The target is a bacterial protein containing a polymerase nucleotidyl transferase domain, and the binder is a nanobody.

Target sequence: MRRTDILNVLRQHLPMLRERFGVRELAVFGSTARDEASDRSDIDVLVTFETGAHVGFFKLAELKDFLEGALGMPVDLLTPASLHPRIRDRVLKEAVRAG

Starting nanobody: QVQLVESGGGSVQAGGSLRLSCAASGSIDSIYTMAWFRQAPGKGREGVAVIGSSTSINDAVKGRFTISQDNAKNTLYLQMNSLKPEDTAMYYCAAAKYRLPGGLGYSAELYDYWGQGTQVTVSS

Modelled complex:
């Protein structure tokens, strides 16, 4: 999928993601953000949640499964807190927001 | 702090099956990678299966072992089929505070929390 196709799918689902999962923002990064992804690449997705939400391994897995179903491709789902401090700035700089 | 408690180990004949469980409790929203490791007598800890950026299975057990999770119960599973005597080991559940990409999920030193382990013994 091209970056624009991925972003359109994410935008389409964003109202439900806000309601069901407490998602505030979604973005893509990595090869997807650079529009260099292949059909075999994971889609790297950065998610932020509403203030006060505590979302880790198990809750992220539910959202990851939903996004993989919606995109038909493997998704690597991360939050800013899950990023190692040494790469956090680079990821945030390259991210392209869906909404 | 995060507590990890493994269960489901035991003795089984070669060809048999076991299902291991790892119940996570405490500050579980602060962990982002979970995995199963094993340690045979006289050997180091070997990564078996990881759920992190993606799901990964060690080649030695591919096709026989499956990692899965029940998010409502905060529990990680390892389904072990077609067990061999070589699978005899103490099996450990582990969790890390960061997402561990690629082969880093198999590096035991990067995991912050460990269970006490559950023994799996496979007789010929």
């Amino acid at each position: 999928m091209r970056r624009t196709d991925i972003l359109n799918v994410l935008r389409q689902h964003l109202p439900m993601l806000r309601e069901r999962f407490g998602v505030r923002e979604l973005a893509v990064f990595g090869s997807t953000a650079r529009d260099e992804a292949s059909d075999r690449s994971d889609i790297d997705v950065l998610v932020t949640f509403e203030t006060g939400a505590h979302v880790g391994f198990f809750k992220l897995a539910e959202l990851k499964d939903f996004l993989e179903g919606a995109l038909g491709m493997p998704v690597d789902l991360l939050t800013p807190a899950s990023l190692h401090p040494r790469i956090r700035d680079r990821v945030l700089k390259e991210a392209v927001r869906a909404g | 702090q995060v507590q990890l408690v493994e269960s489901g180990g035991g003795s089984v004949q070669a060809g048999g099956s076991l299902r291991l469980s790892c119940a996570a409790s405490g500050s579980i929203d602060s962990i982002y990678t979970m995995a199963w490791f094993r340690q045979a007598p006289g050997k180091g800890r070997e990564g078996v299966a990881v759920i992190g950026s993606s799901t990964s299975i060690n080649d030695a057990v591919k096709g026989r072992f499956t990692i899965s999770q029940d998010n409502a119960k905060n529990t990680l599973y390892l389904q072990m089929n077609s067990l061999k005597p070589e699978d005899t080991a103490m099996y450990y559940c582990a969790a890390a505070k960061y997402r561990l990409p690629g082969g880093l999920g198999y590096s035991a030193e990067l995991y912050d929390y460990w269970g006490q382990g559950t023994q799996v013994t496979v007789s010929s």

The site spans two helical regions of the target, around F57–K64 and A81–R88, a strand at V75–L78, and nearby loops. Numbering is sequential along each chain, not an antibody scheme. All structures and binding outcomes here were computed, and none was measured. Each design was compared with its parent, the best design so far.

## Design 1: CDR1 and CDR2

For D29→L/S53→Q, predicted binding was lower. The mutations removed a charge and lengthened a polar side chain, but neither this design nor the start had a reliable pose to explain the drop.

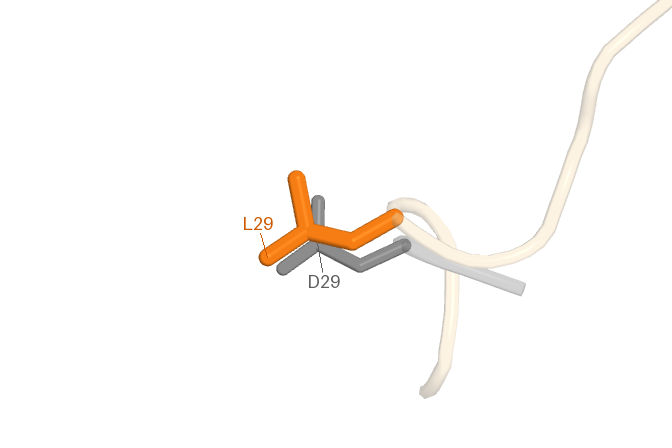
D29→L, with the old binder laid onto the new pose, old side chain gray and new orange; no target residue (blue in close-ups) is near enough to draw. Each close-up shows one of several predicted models, with close polar atoms joined by dashes; the text goes by what most predictions agree on, which may be fewer bonds.

## Design 2: CDR1 and CDR2

The model suggested that D29→Y/S53→G likely had little effect on binding. An aromatic ring in CDR1 and a more flexible CDR2 left the pose unresolved, so the start remained the parent.

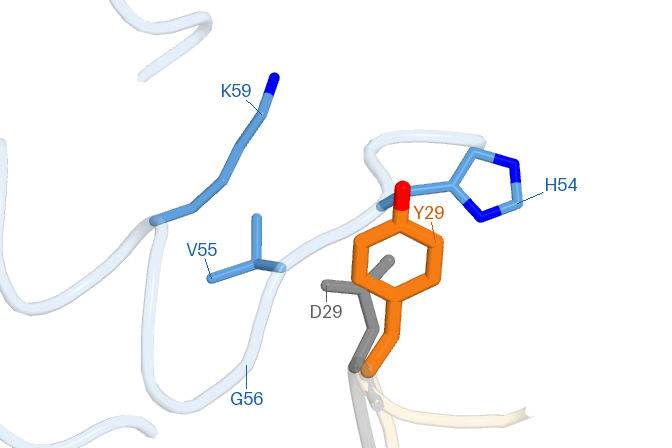
D29→Y beside target H54, V55, G56 and K59.

## Design 3: CDR2 and CDR3

I51→F/Y98→L was predicted to weaken binding. One position gained a ring and the other lost one, with no dependable contacts to say which mattered.

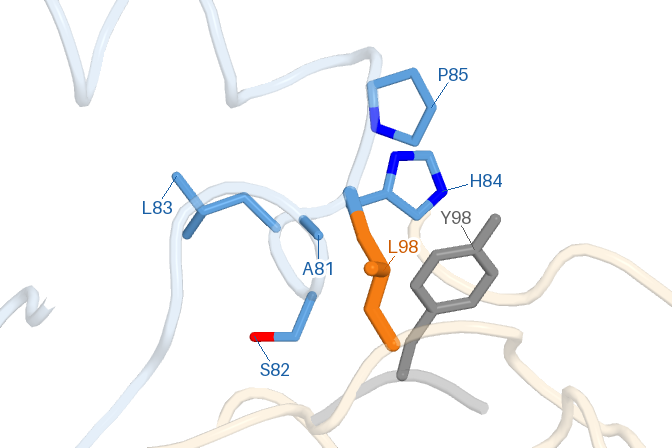
Y98→L beside target residues A81–P85.

## Design 4: CDR1 and CDR2

Against the parent, D29→W/S53→N was computed to be about equivalent. Like tyrosine, the larger tryptophan failed to settle the pose, and the pair was dropped.

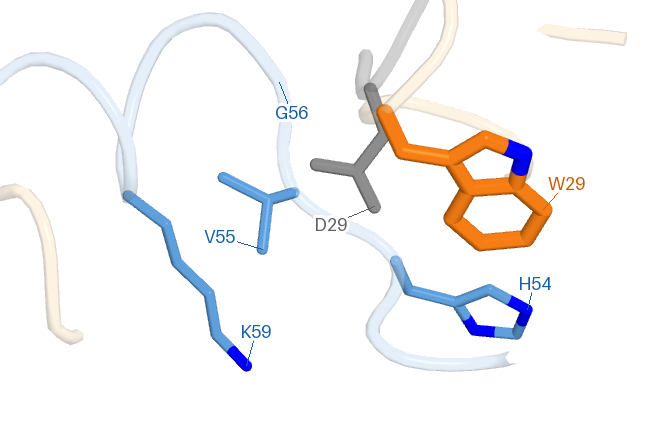
D29→W beside target H54, V55, G56 and K59.

## Design 5: CDR1

With I31→T/M34→Y, the expected result was a loss of binding. Both mutations put hydroxyl groups on formerly nonpolar positions, though the pose was too uncertain to reveal a cause.

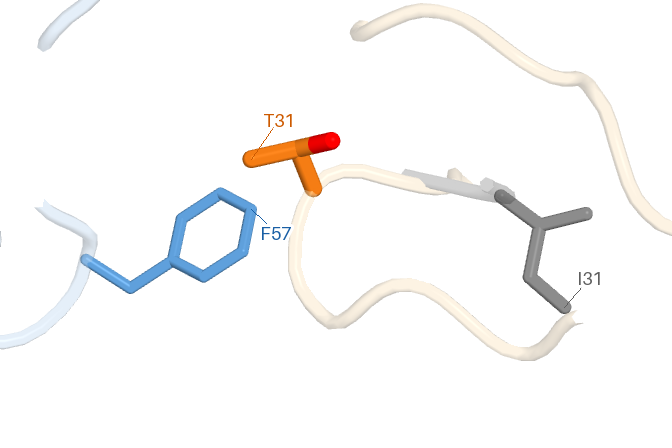
I31→T near target F57, with the old binder laid onto the new pose.

## Design 6: CDR3

When Y98→P/R99→A was introduced, modelled binding weakened. Two large side chains were cut back and proline constrained the loop, but there were still no trustworthy contacts to compare.

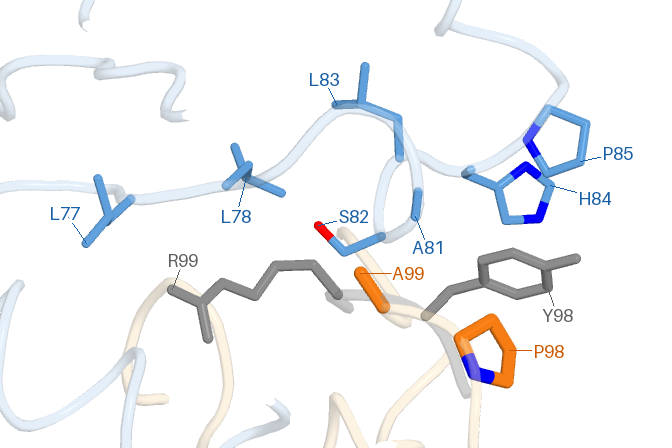
Y98→P/R99→A beside target L77, L78 and A81–P85.

## Design 7: CDR1

For I28→L/Y32→F, predicted binding was higher. A credible pose appeared, with binder L28 against target F58 and binder F32 against target G56, L60, A81 and S82. Removing tyrosine's hydroxyl may have suited this largely nonpolar surface, though the two mutations were not separated. This design became the parent.

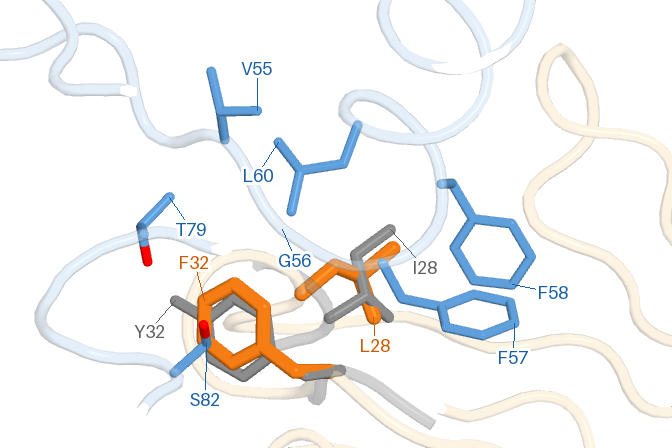
I28→L/Y32→F with target F57, F58, L60, S82 and neighbors.

## Design 8: CDR2 and CDR3

By the model's account, S53→A/L100→Q likely enhanced binding greatly. Binder S53 had only grazed target D76, whereas alanine packed against D76 and L78 and made a backbone hydrogen bond to target K64. Binder L100 had no stable contact, and glutamine merely brushed target L78 and I87.

Nearby, binder Y98 gained contact with target S82, and binder P101 with target F29 and L78, while binder R99 lost its salt bridge to D76. The loops seemingly found a closer fit together. Both mutations were carried forward.

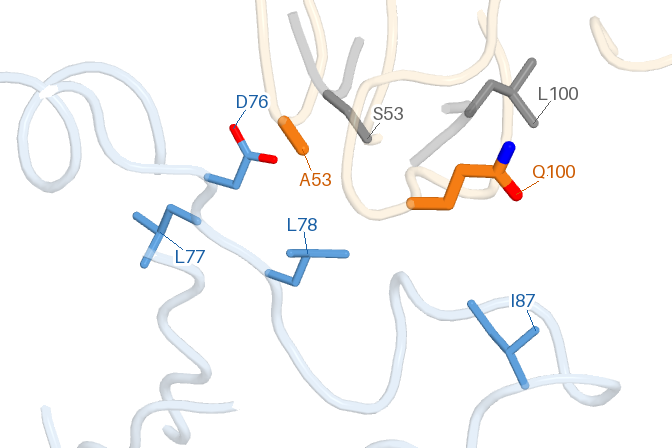
S53→A/L100→Q with target D76, L77, L78 and I87.

## Design 9: CDR1 and CDR2

L28→Y/A53→F was predicted to weaken binding sharply. Binder L28 had rested on target F58 and A53 against the target's strand, but with two rings in their place, no reliable pose remained. Phenylalanine may have been too bulky for the space alanine filled.

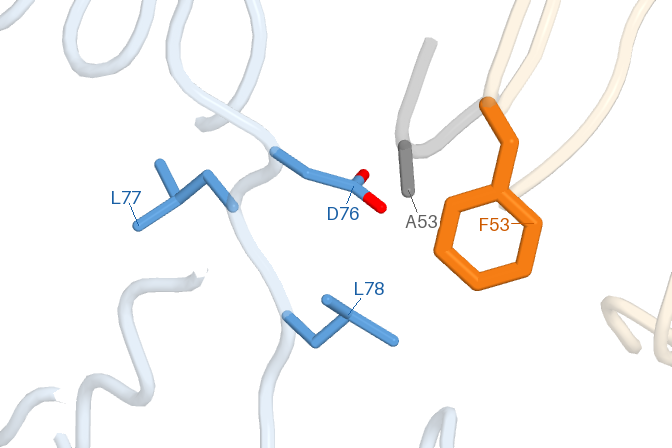
A53→F beside target D76, L77 and L78.

## Design 10: CDR1 and CDR3

Compared with the parent, L28→Y/G102→S was computed to bind more weakly. Tyrosine kept the contact with target F58, but serine lost the backbone hydrogen bond that binder G102 had made to target D76. Binder Y98 also left target S82, and P101 left target F29, while binder D29 traded a hydrogen bond to target H54 for a salt bridge to K59.

The loop may need glycine's flexibility. Because the pose survived Y28 here, its collapse in design 9 more plausibly involved F53.

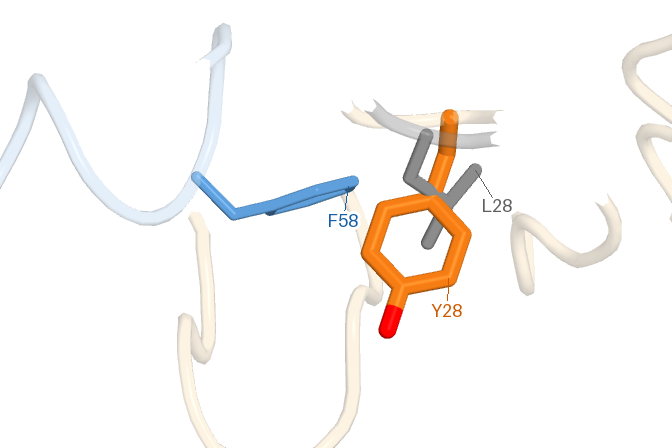
L28→Y beside target F58.

## Design 11: CDR1 and CDR2

With M34→Q/S54→N, the expected result was a large loss of binding. Binder M34 had packed against target F57 and F58, while S54 skimmed target D42 and D76. Afterward the pose was uncertain. A polar amide is probably a poor substitute for methionine against two aromatic rings, though asparagine may have contributed.

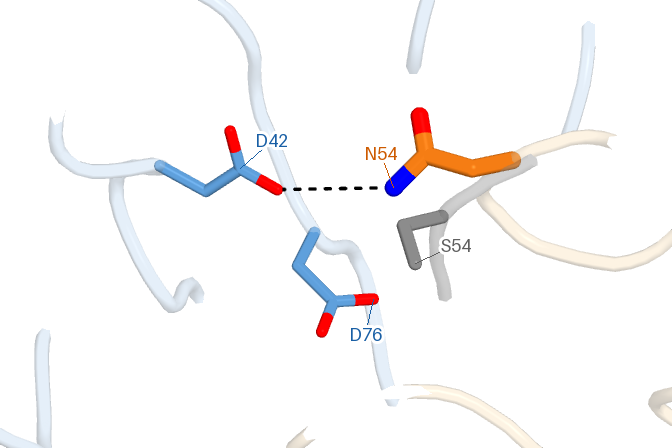
S54→N beside target D42 and D76.

## Design 12: CDR1 and CDR2

When M34→V/S54→K was introduced, modelled binding fell steeply. The shorter valine reached target F57 but not F58. Lysine formed a salt bridge with target D42, and binder P101 gained target I87, while binder Y98 lost S82. The new charge pair apparently could not replace the lost packing. Together with design 11, this suggested that position 34 needs both length and nonpolar character.

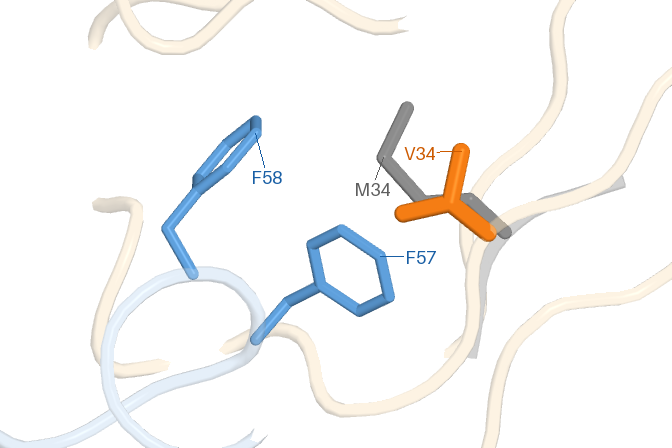
M34→V beside target F57 and F58.

## Design 13: CDR1 and CDR3

For L28→I/P101→I, predicted binding was higher. Restoring the original isoleucine at 28 preserved contact with target F58, while binder I101 kept target L78 and gave up target F29. Binder R99 gained packing on target L60, although Y98 lost S82. Binder D29 exchanged its hydrogen bond to target H54 for packing and a salt bridge with K59.

Design 10 had made that salt bridge too, so it seems insufficient alone. Replacing the rigid proline may have let CDR3 settle differently. This became the new parent.

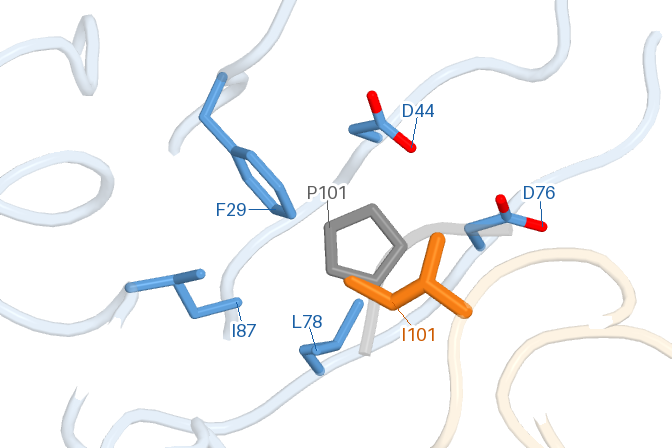
P101→I with target F29, D44, D76, L78 and I87.

## Design 14: CDR2 and CDR3

The model indicated that S54→T/R99→K likely diminished binding severely. Threonine grazed only target D42, no longer D76. Lysine kept arginine's hydrogen bonds to the backbone of target L77 and S82 and its packing on L78, but missed L60. Binder A53 also lost target K64 and D76, and binder framework L76 lost target F57. Arginine's reach may matter beyond its charge, although threonine's branch could have disturbed neighboring A53.

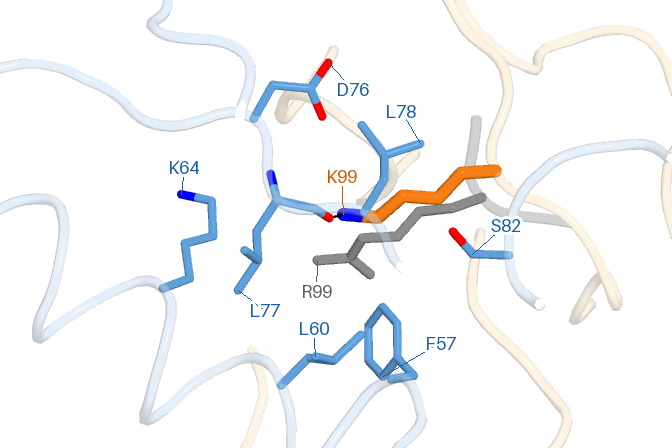
R99→K with target L60, L77, L78, S82 and neighbors.

## Design 15: CDR1

F32→L/T33→H was predicted to weaken binding substantially. Binder F32 had lain against target G56, L60 and S82, while T33 only brushed F57. The mutant had no dependable pose, perhaps because leucine could not fill the ring's place or histidine crowded the interface.

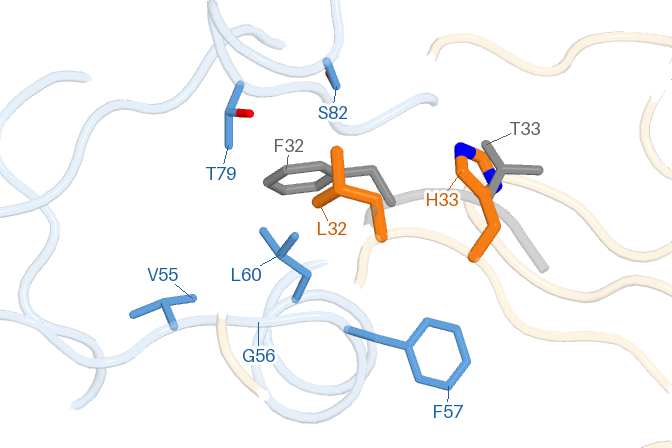
F32→L/T33→H with target G56, F57, L60, S82 and neighbors.

## Design 16: CDR1 and CDR3

Against the parent, D29→E/Y98→F was computed to be far weaker. Glutamate kept target H54 but lost both packing and the salt bridge with K59, perhaps because its extra carbon misplaced the charge. Phenylalanine retained tyrosine's contacts with target L83, H84 and P85, and binder A53 regained L78. These modest changes do not fully explain so large a drop.

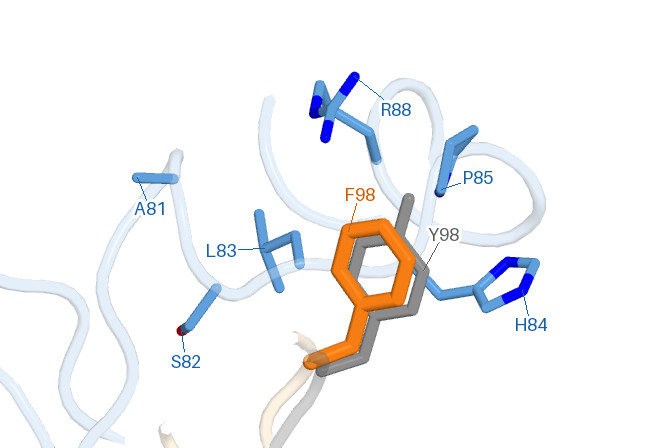
Y98→F with target A81–P85 and R88.

## What the target wants

The best design overall was design 13, carrying Y32→F/S53→A/L100→Q/P101→I. It had a confidently modelled interface and far better predicted binding than the start.

Final nanobody: QVQLVESGGGSVQAGGSLRLSCAASGSIDSIFTMAWFRQAPGKGREGVAVIGASTSINDAVKGRFTISQDNAKNTLYLQMNSLKPEDTAMYYCAAAKYRQIGGLGYSAELYDYWGQGTQVTVSS

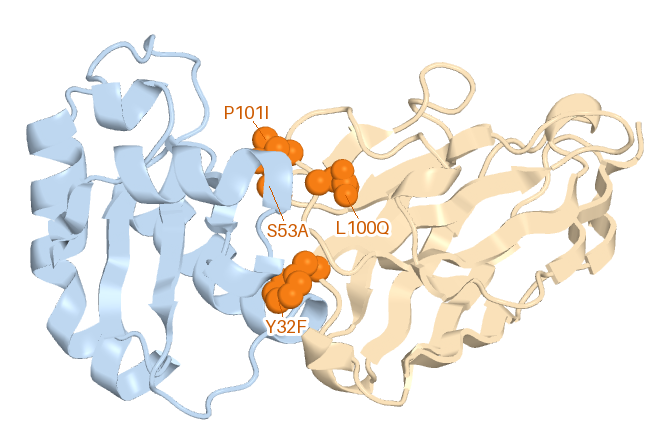
The final complex, with the target pale blue, the binder pale orange and side chains that differ from the start as orange spheres.

The predictions favor nonpolar cover for target F57 and F58. Binder I28, M34 and I51 supplied it, alongside framework A24, Q69, N71, N74 and L76, while binder I31 paired its backbone with that of F57. Next to this patch, they favor phenylalanine at binder 32 against target L60, and aspartate at 29 facing K59.

Along the target's strand, the preferred binder residues were a small alanine at 53, arginine at 99 spanning L60 and L78, isoleucine at 101 and glycine at 102. Binder Y98 covered target L83–P85, and Q100 accompanied the largest gain despite little direct contact.

Because mutations came in pairs, these preferences remain inferences. The predictions argue against bulk at binder 53, a short or polar residue at 34, and replacing S54. They also counsel against giving up packing for a salt bridge, or assuming that swaps such as arginine to lysine are harmless.